# A helical minibinder against a GntR family transcriptional regulator

The binder covers a largely helical surface of a GntR family transcriptional regulator from Alphaproteobacteria, where exposed leucines and phenylalanines lie among histidines and an arginine. Structures and effects on binding alike are computed from a model of the interface, not measured.

Target sequence: MAQSGKTTKAEVLDHLRHAILTQALAPGADLDEATLSEQWQMSRTPLRDVLRQLAGEGYVEIRENRGARVAEMSHTTLRDFFWQHQ

Starting design, a 92-residue minibinder: SPPFSPSEAQFLSDALSDVYGELEEYEKVFEEELAKDPGSEKYQKIIALAKEGKRRIQYILDNVNTMPSSEIMAALKKLLEVLDELDEVLAQ

Predicted complex (target, then binder):
């Protein structure tokens, strides 16, 4: 949990990766910006940078006008390749 | 069968490398969790499956450009079975 004072983007990234991998944040769960902003004492601009970075790493899906959610744990690219070449 | 084309092999290699990195993160995180709960059979299994997945990925990466595509597909099938089992254990 974040302490008082300013929280860095790196700290939030590390926490969210860990929570997603351990399924404390379940696959498909919505990531509410307002809740995260309050929890981490982080304004929405840097928080959106964190979410975009997690999306680039595959941990999160950004949905148009719907916010973010935890990505399904996915081997989809490998399964699609297998399906297409069998 | 002939080996995959260079573009197919590169595509598969990139996808495998991404999964390899994910499995490394699983090992790191669950080794930390196991240290907190040393008797956890669940965490031990997750770590073992992640290690097996990495070995199977490395085998494919080492051979994807030279081995017949049918043999790579068989190896990929075995990898997907390991990844499915990992997903099952994570969901328990």
């Amino acid at each position: 949990m974040a302490q008082s004072g300013k929280t860095t983007k790196a700290e939030v990234l590390d926490h969210l990766r860990h929570a997603i991998l351990t399924q404390a944040l379940a696959p498909g769960a919505d990531l509410d910006e307002a809740t995260l902003s309050e929890q981490w004492q982080m304004s929405r601009t840097p928080l959106r940078d964190v979410l975009r970075q997690l999306a680039g790493e595959g941990y999160v899906e950004i949905r148009e006008n719907r916010g973010a959610r935890v990505a399904e744990m996915s081997h989809t690219t490998l399964r699609d390749f297998f399906w297409q070449h069998q | 069968s002939p080996p995959f084309s260079p573009s197919e092999a590169q595509f598969l290699s990139d996808a495998l490398s991404d999964v390899y990195g994910e499995l490394e993160e699983y090992e790191k995180v669950f080794e930390e969790e196991l240290a907190k709960d040393p008797g956890s059979e669940k965490y031990q299994k997750i770590i073992a499956l992640a290690k097996e997945g990495k070995r199977r990925i490395q085998y494919i990466l080492d051979n994807v450009n030279t081995m017949p595509s049918s043999e790579i597909m068989a190896a990929l099938k075995k990898l997907l079975e390991v990844l499915d089992e990992l997903d099952e254990v994570l969901a328990q």

The binder's first helix runs from target H85 and F81, past L78, to L21 and H18. Its third helix lies along target F82, R79 and H75. Every substitution is in the binder, and each round is compared with the working design, the best so far.

## Round 1: E32S/L83N

E32S/L83N is flagged as probably neutral for predicted affinity. Binder position 32, in the first helix, has no stable target contact with either residue. In the third helix, N83 rests against target H75 as the leucine did, suggesting that this contact tolerates a polar group.

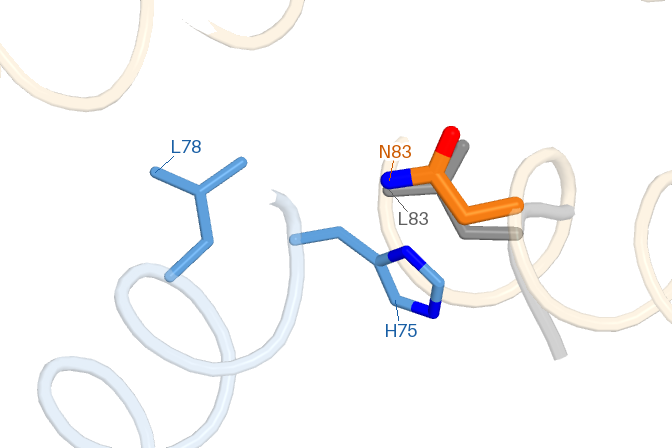
L83N beside target H75 and L78, with the old side chain gray, the new one orange and target residues blue. In every panel, a dashed line is a polar contact in that particular model; the text follows the consensus of the predictions, so the two can differ.

## Round 2: A15K/L83F

The A15K/L83F variant shows essentially unchanged predicted binding. In the first helix, A15 sits against target T77, whereas lysine only grazes T77 and L78. Binder F83 keeps target H75 and also reaches L78, but the added contact brings no net gain.

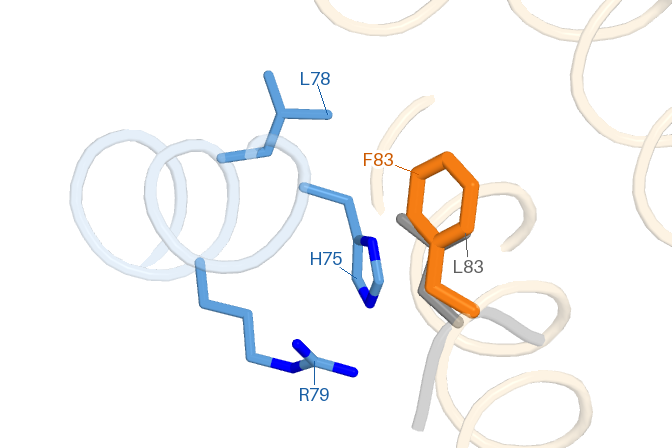
L83F with target H75, L78 and R79.

## Round 3: F11L/K77P

F11L/K77P is expected to leave an equally good binder. The smaller L11 gives up target T77 but retains F81, so an aromatic ring seems dispensable here. Proline, though usually disruptive in helices, maintains binder position 77's contact with target F82.

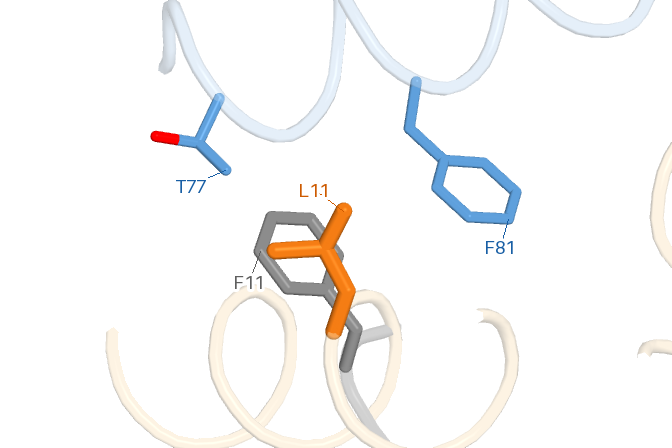
F11L with target T77 and F81.

## Round 4: L12K/D84S

The L12K/D84S variant's predicted engagement with the target fades sharply, and it has no reliable pose. Binder L12 had lain against target F81, and D84 had formed a salt bridge with target R79. Placing a charge against the aromatic ring or removing the ion pair could each be costly.

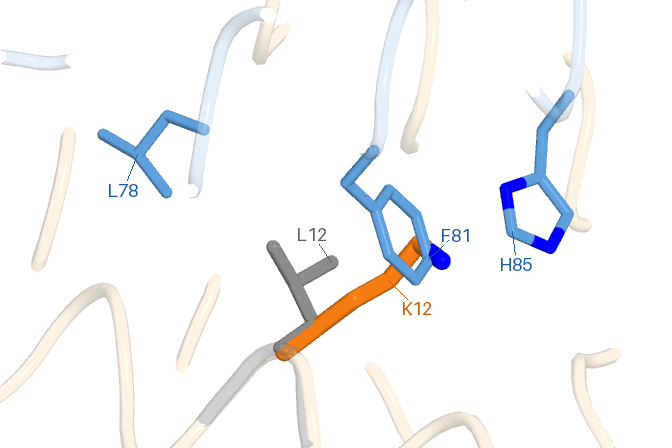
L12K, laid onto the earlier design's pose, with target L78, F81 and H85.

## Round 5: E25T/L80V

Following E25T/L80V, predicted binding is reduced, and the binder's placement becomes uncertain. Binder E25 had touched target L21, while L80 had spanned target L78, R79 and F82. Valine may be too short for that span, and both new residues are β-branched, which helices tend to disfavor.

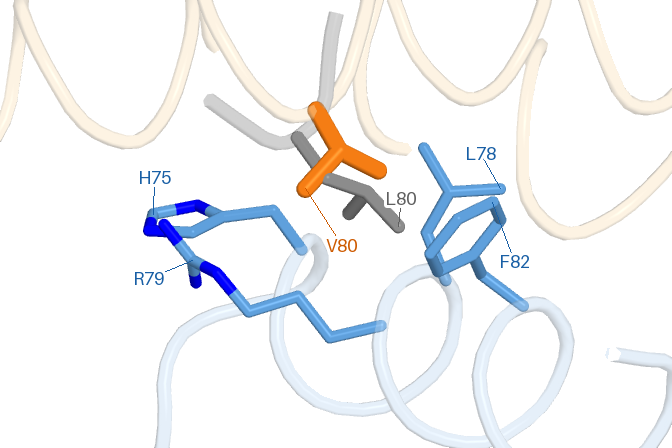
L80V with target H75, L78, R79 and F82.

## Round 6: F11H/E25A

Compared with the working design, F11H/E25A is predicted to enhance affinity. Binder H11 keeps target F81 and releases T77, while A25 merely brushes target L21 and Y59. The thinner contacts do not explain the gain, though alanine favors helices and removes a charge beside the target leucine. Both substitutions are carried forward.

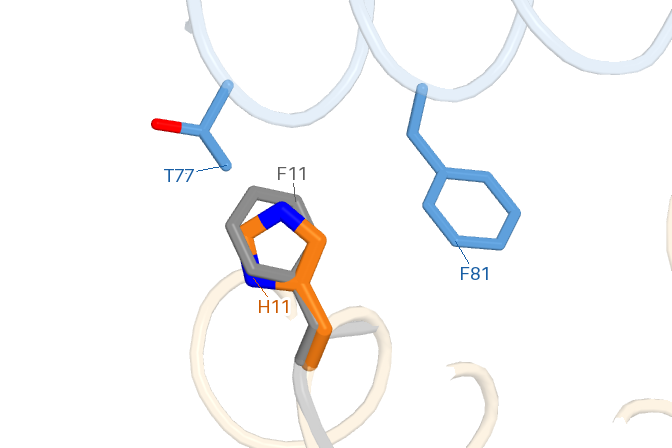
F11H with target T77 and F81.

## Round 7: F4I/V29Y

F4I/V29Y is flagged for a large predicted loss of affinity. F4, in the binder's N-terminal loop, lies against target F81 and H85, but isoleucine scarcely reaches F81. Binder Y29 keeps target L21 and gains a hydrogen bond to H18, while binder E33 loses its own bond to that histidine. Either end of the interface could be responsible.

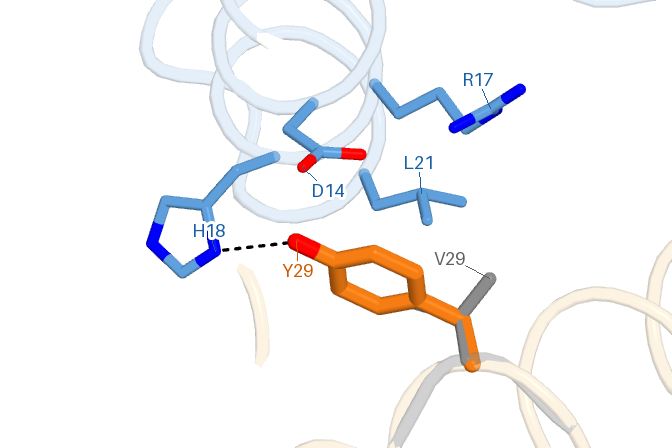
V29Y, with the old binder laid onto the new pose, near target D14, R17, H18 and L21.

## Round 8: L16Y/F30Y

The L16Y/F30Y variant shows reduced predicted binding. Binder position 16 still meets target L78, but Y30 trades the phenylalanine's packing against target L21 and T22 for a hydrogen bond to the L21 backbone. That bond may not repay the lost packing, or Y16 may be too bulky.

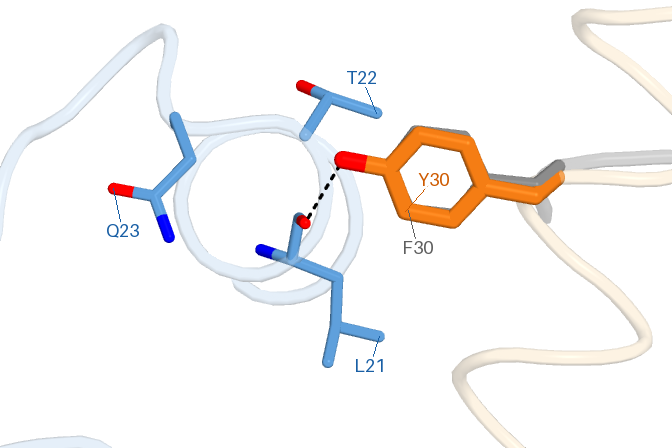
F30Y with target L21, T22 and Q23.

## Round 9: A15R/E32L

A15R/E32L is expected to leave a weaker binder. Binder A15 fits against target T77 and L78, which arginine only skims, and L32 loses the glutamate's faint contact with target H18. Since lysine was tolerated at position 15 in round 2, length and charge alone are an incomplete explanation.

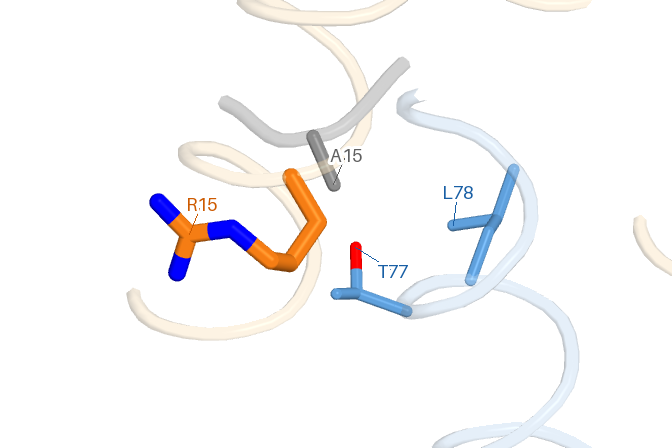
A15R with target T77 and L78.

## Round 10: A15M/F30V

The A15M/F30V variant's modelled engagement with the target weakens. Binder M15 adds target F81 to the alanine's contacts, although binder V19 loses target L78. Valine at position 30 no longer reaches target L21 or T22. As in round 8, losing the phenylalanine's packing is a plausible cause.

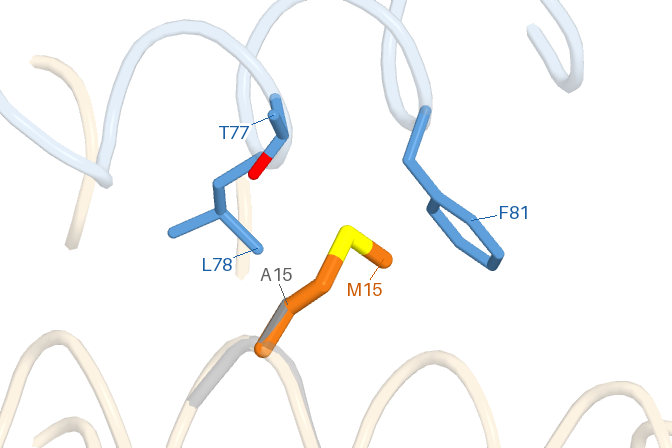
A15M, with the old binder laid onto the new pose, beside target T77, L78 and F81.

## Round 11: L16W/L80D

Following L16W/L80D, predicted binding is greatly reduced, with no dependable pose. The binder leucines had covered target L78, R79 and F82. Tryptophan may crowd L78, and aspartate, despite the nearby arginine, would be costly to bury against F82.

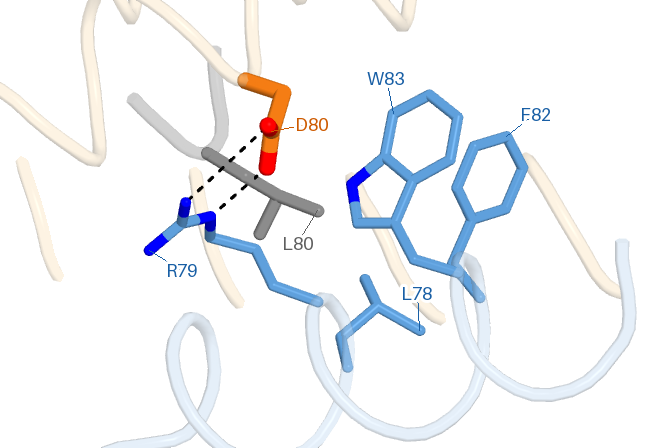
L80D with target L78, R79, F82 and W83.

## Round 12: L12A/L76H

Relative to the working design, L12A/L76H is predicted to lower affinity substantially, and the complex cannot be placed with confidence. Binder L12 had covered target F81, and L76, in the third helix, target F82. Shortening one and making the other polar probably deprives these adjacent rings of nonpolar partners.

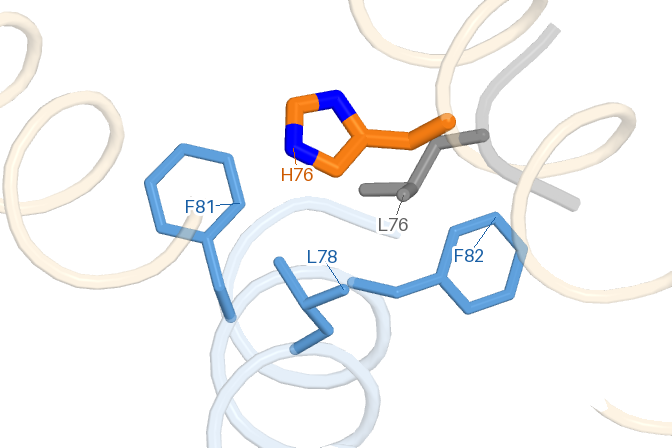
L76H with target L78, F81 and F82.

## Round 13: Y26R

Y26R is flagged as a predicted gain in affinity. The binder's tyrosine lay against target L21. Arginine preserves that contact, reaches target M73 and donates a hydrogen bond to the L21 backbone. Its aliphatic stem appears to supply packing while its tip satisfies a carbonyl near the end of a target helix. This substitution, tested alone, joins the working design.

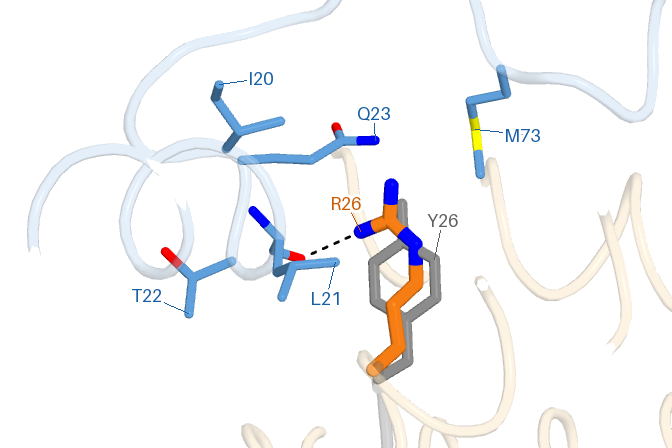
Y26R with target I20, L21, T22, Q23 and M73.

## Round 14: F4Y/R26F

The F4Y/R26F variant shows much weaker predicted binding. Binder F26 still touches target L21 and M73 but cannot form the backbone hydrogen bond, while Y4 keeps target F81 and H85. The missing bond agrees with round 13, although the added hydroxyl at position 4 may contribute.

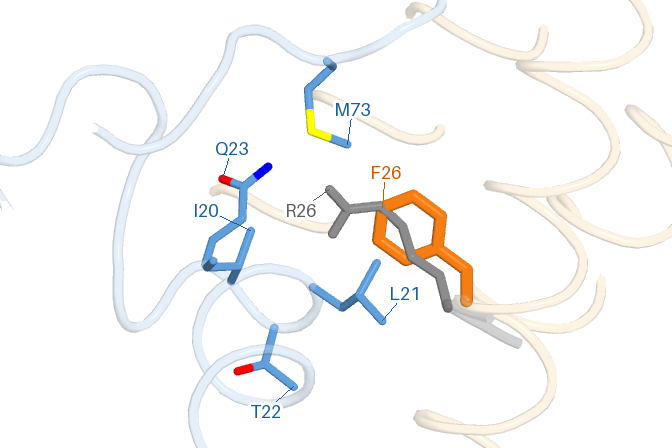
R26F with target I20, L21, T22, Q23 and M73.

## Round 15: M73R

M73R is predicted to leave a weaker binder. In the binder's third helix, methionine nestles against target F82, H85 and Q86, whereas arginine makes only glancing contact with them. Binder A15 also loses target T77. This partly aromatic site seems to prefer a nonpolar side chain to a charged one.

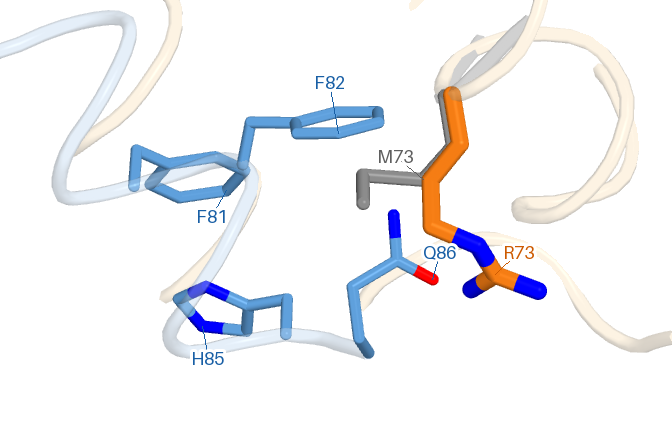
Binder M73R with target F81, F82, H85 and Q86.

## Round 16: E8Q/D84E

The E8Q/D84E variant's predicted engagement with the target remains about steady. Binder Q8 preserves the glutamate's hydrogen bond to target H85, so charge appears unnecessary there. Binder E84 loses the salt bridge to target R79 without evident cost, which shifts suspicion for round 4 toward L12K.

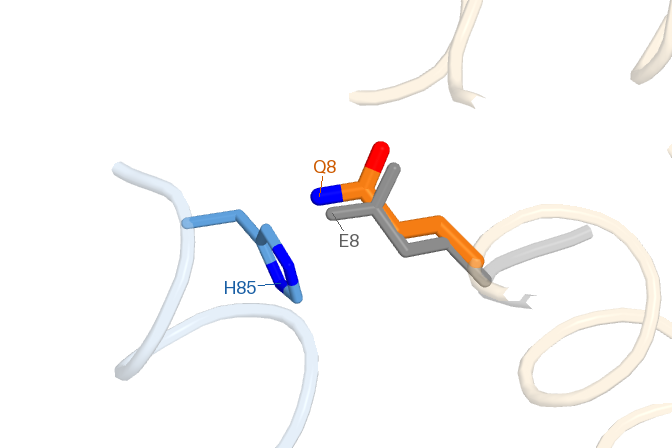
E8Q with target H85.

## Round 17: L12E/E32H

Following L12E/E32H, modelled binding is reduced. Binder E12 still meets target F81, while H32 loses a marginal contact with target H18. A carboxylate probably suits the aromatic ring poorly, consistent with the other replacements of L12, though none was tested alone.

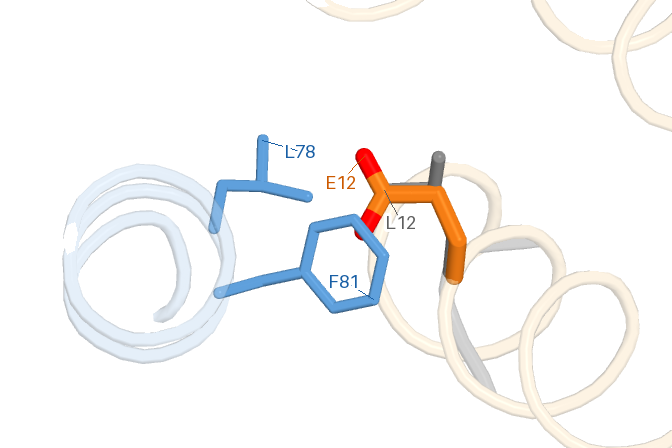
L12E with target L78 and F81.

## Round 18: M73V/L76I

Against the working design, M73V/L76I is predicted to roughly preserve affinity. Binder V73 retains target F82 and H85 but loses Q86, and I76 shifts from target L78 and F82 to F81. Set beside rounds 12 and 15, this suggests that nonpolar character matters more here than exact shape.

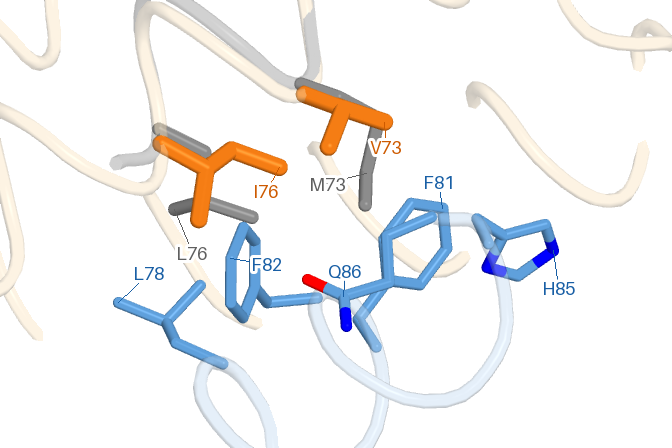
Binder M73V/L76I with target L78, F81, F82, H85 and Q86.

## Round 19: E27Q/L79V

E27Q/L79V is flagged for a predicted affinity gain. Binder position 27, in the first helix, has no lasting target contact before or after, and V79, in the third, loses the leucine's slight touch on target L78. Elsewhere, binder E22 gains a hydrogen bond to target H75, so the benefit may be indirect. Both substitutions are kept.

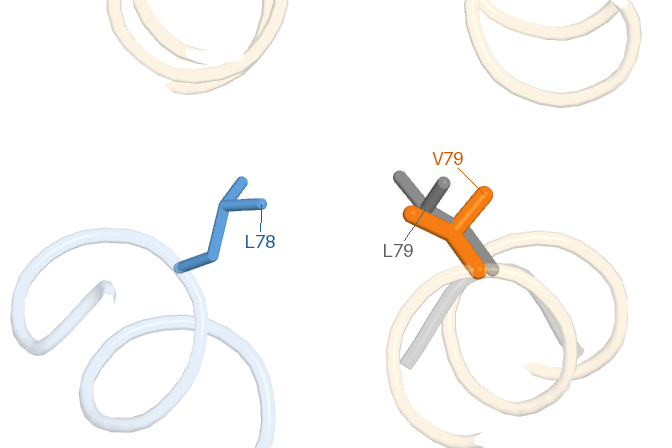
L79V with target L78.

## The resulting design

The best design overall carries F11H/E25A/Y26R/E27Q/L79V. It has a confidently modelled interface and is predicted to bind far better than the start.

Final sequence: SPPFSPSEAQHLSDALSDVYGELEARQKVFEEELAKDPGSEKYQKIIALAKEGKRRIQYILDNVNTMPSSEIMAALKKVLEVLDELDEVLAQ

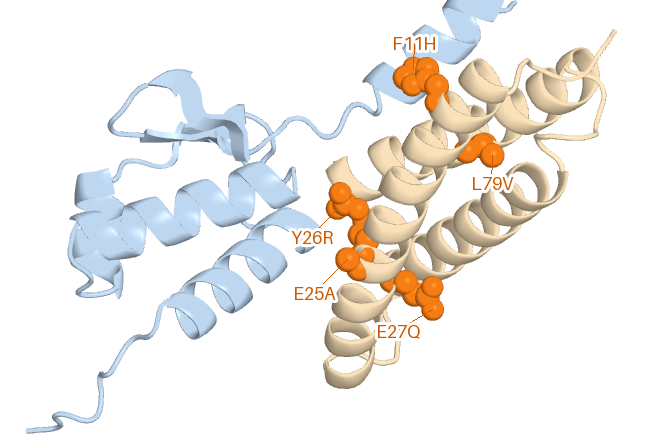
The final complex, target pale blue and binder pale orange, with side chains that differ from the start shown as orange spheres.

## What this target wants from a binder

The predictions favor nonpolar cover for target L78, F81 and F82, supplied by binder F4, L12, L16 and L80, with aliphatic residues at 73 and 76. Around target L21 and T22, they favor F30 for packing and R26 for a backbone hydrogen bond, the only gain traced to one substitution. Binder E8, E22 and E33 offer hydrogen bonds to target H85, H75 and H18, respectively. Positions 11 and 83 accept varied side chains, and the salt bridge from binder D84 appears optional.

The predictions disfavor charge at binder positions 12, 73 and 80, histidine at 76, shorter side chains at 12, 30 and 80, large aromatics at 16 and 29, and replacement of F4. Most of these cautions rest on paired substitutions, so the share owed to each position remains uncertain.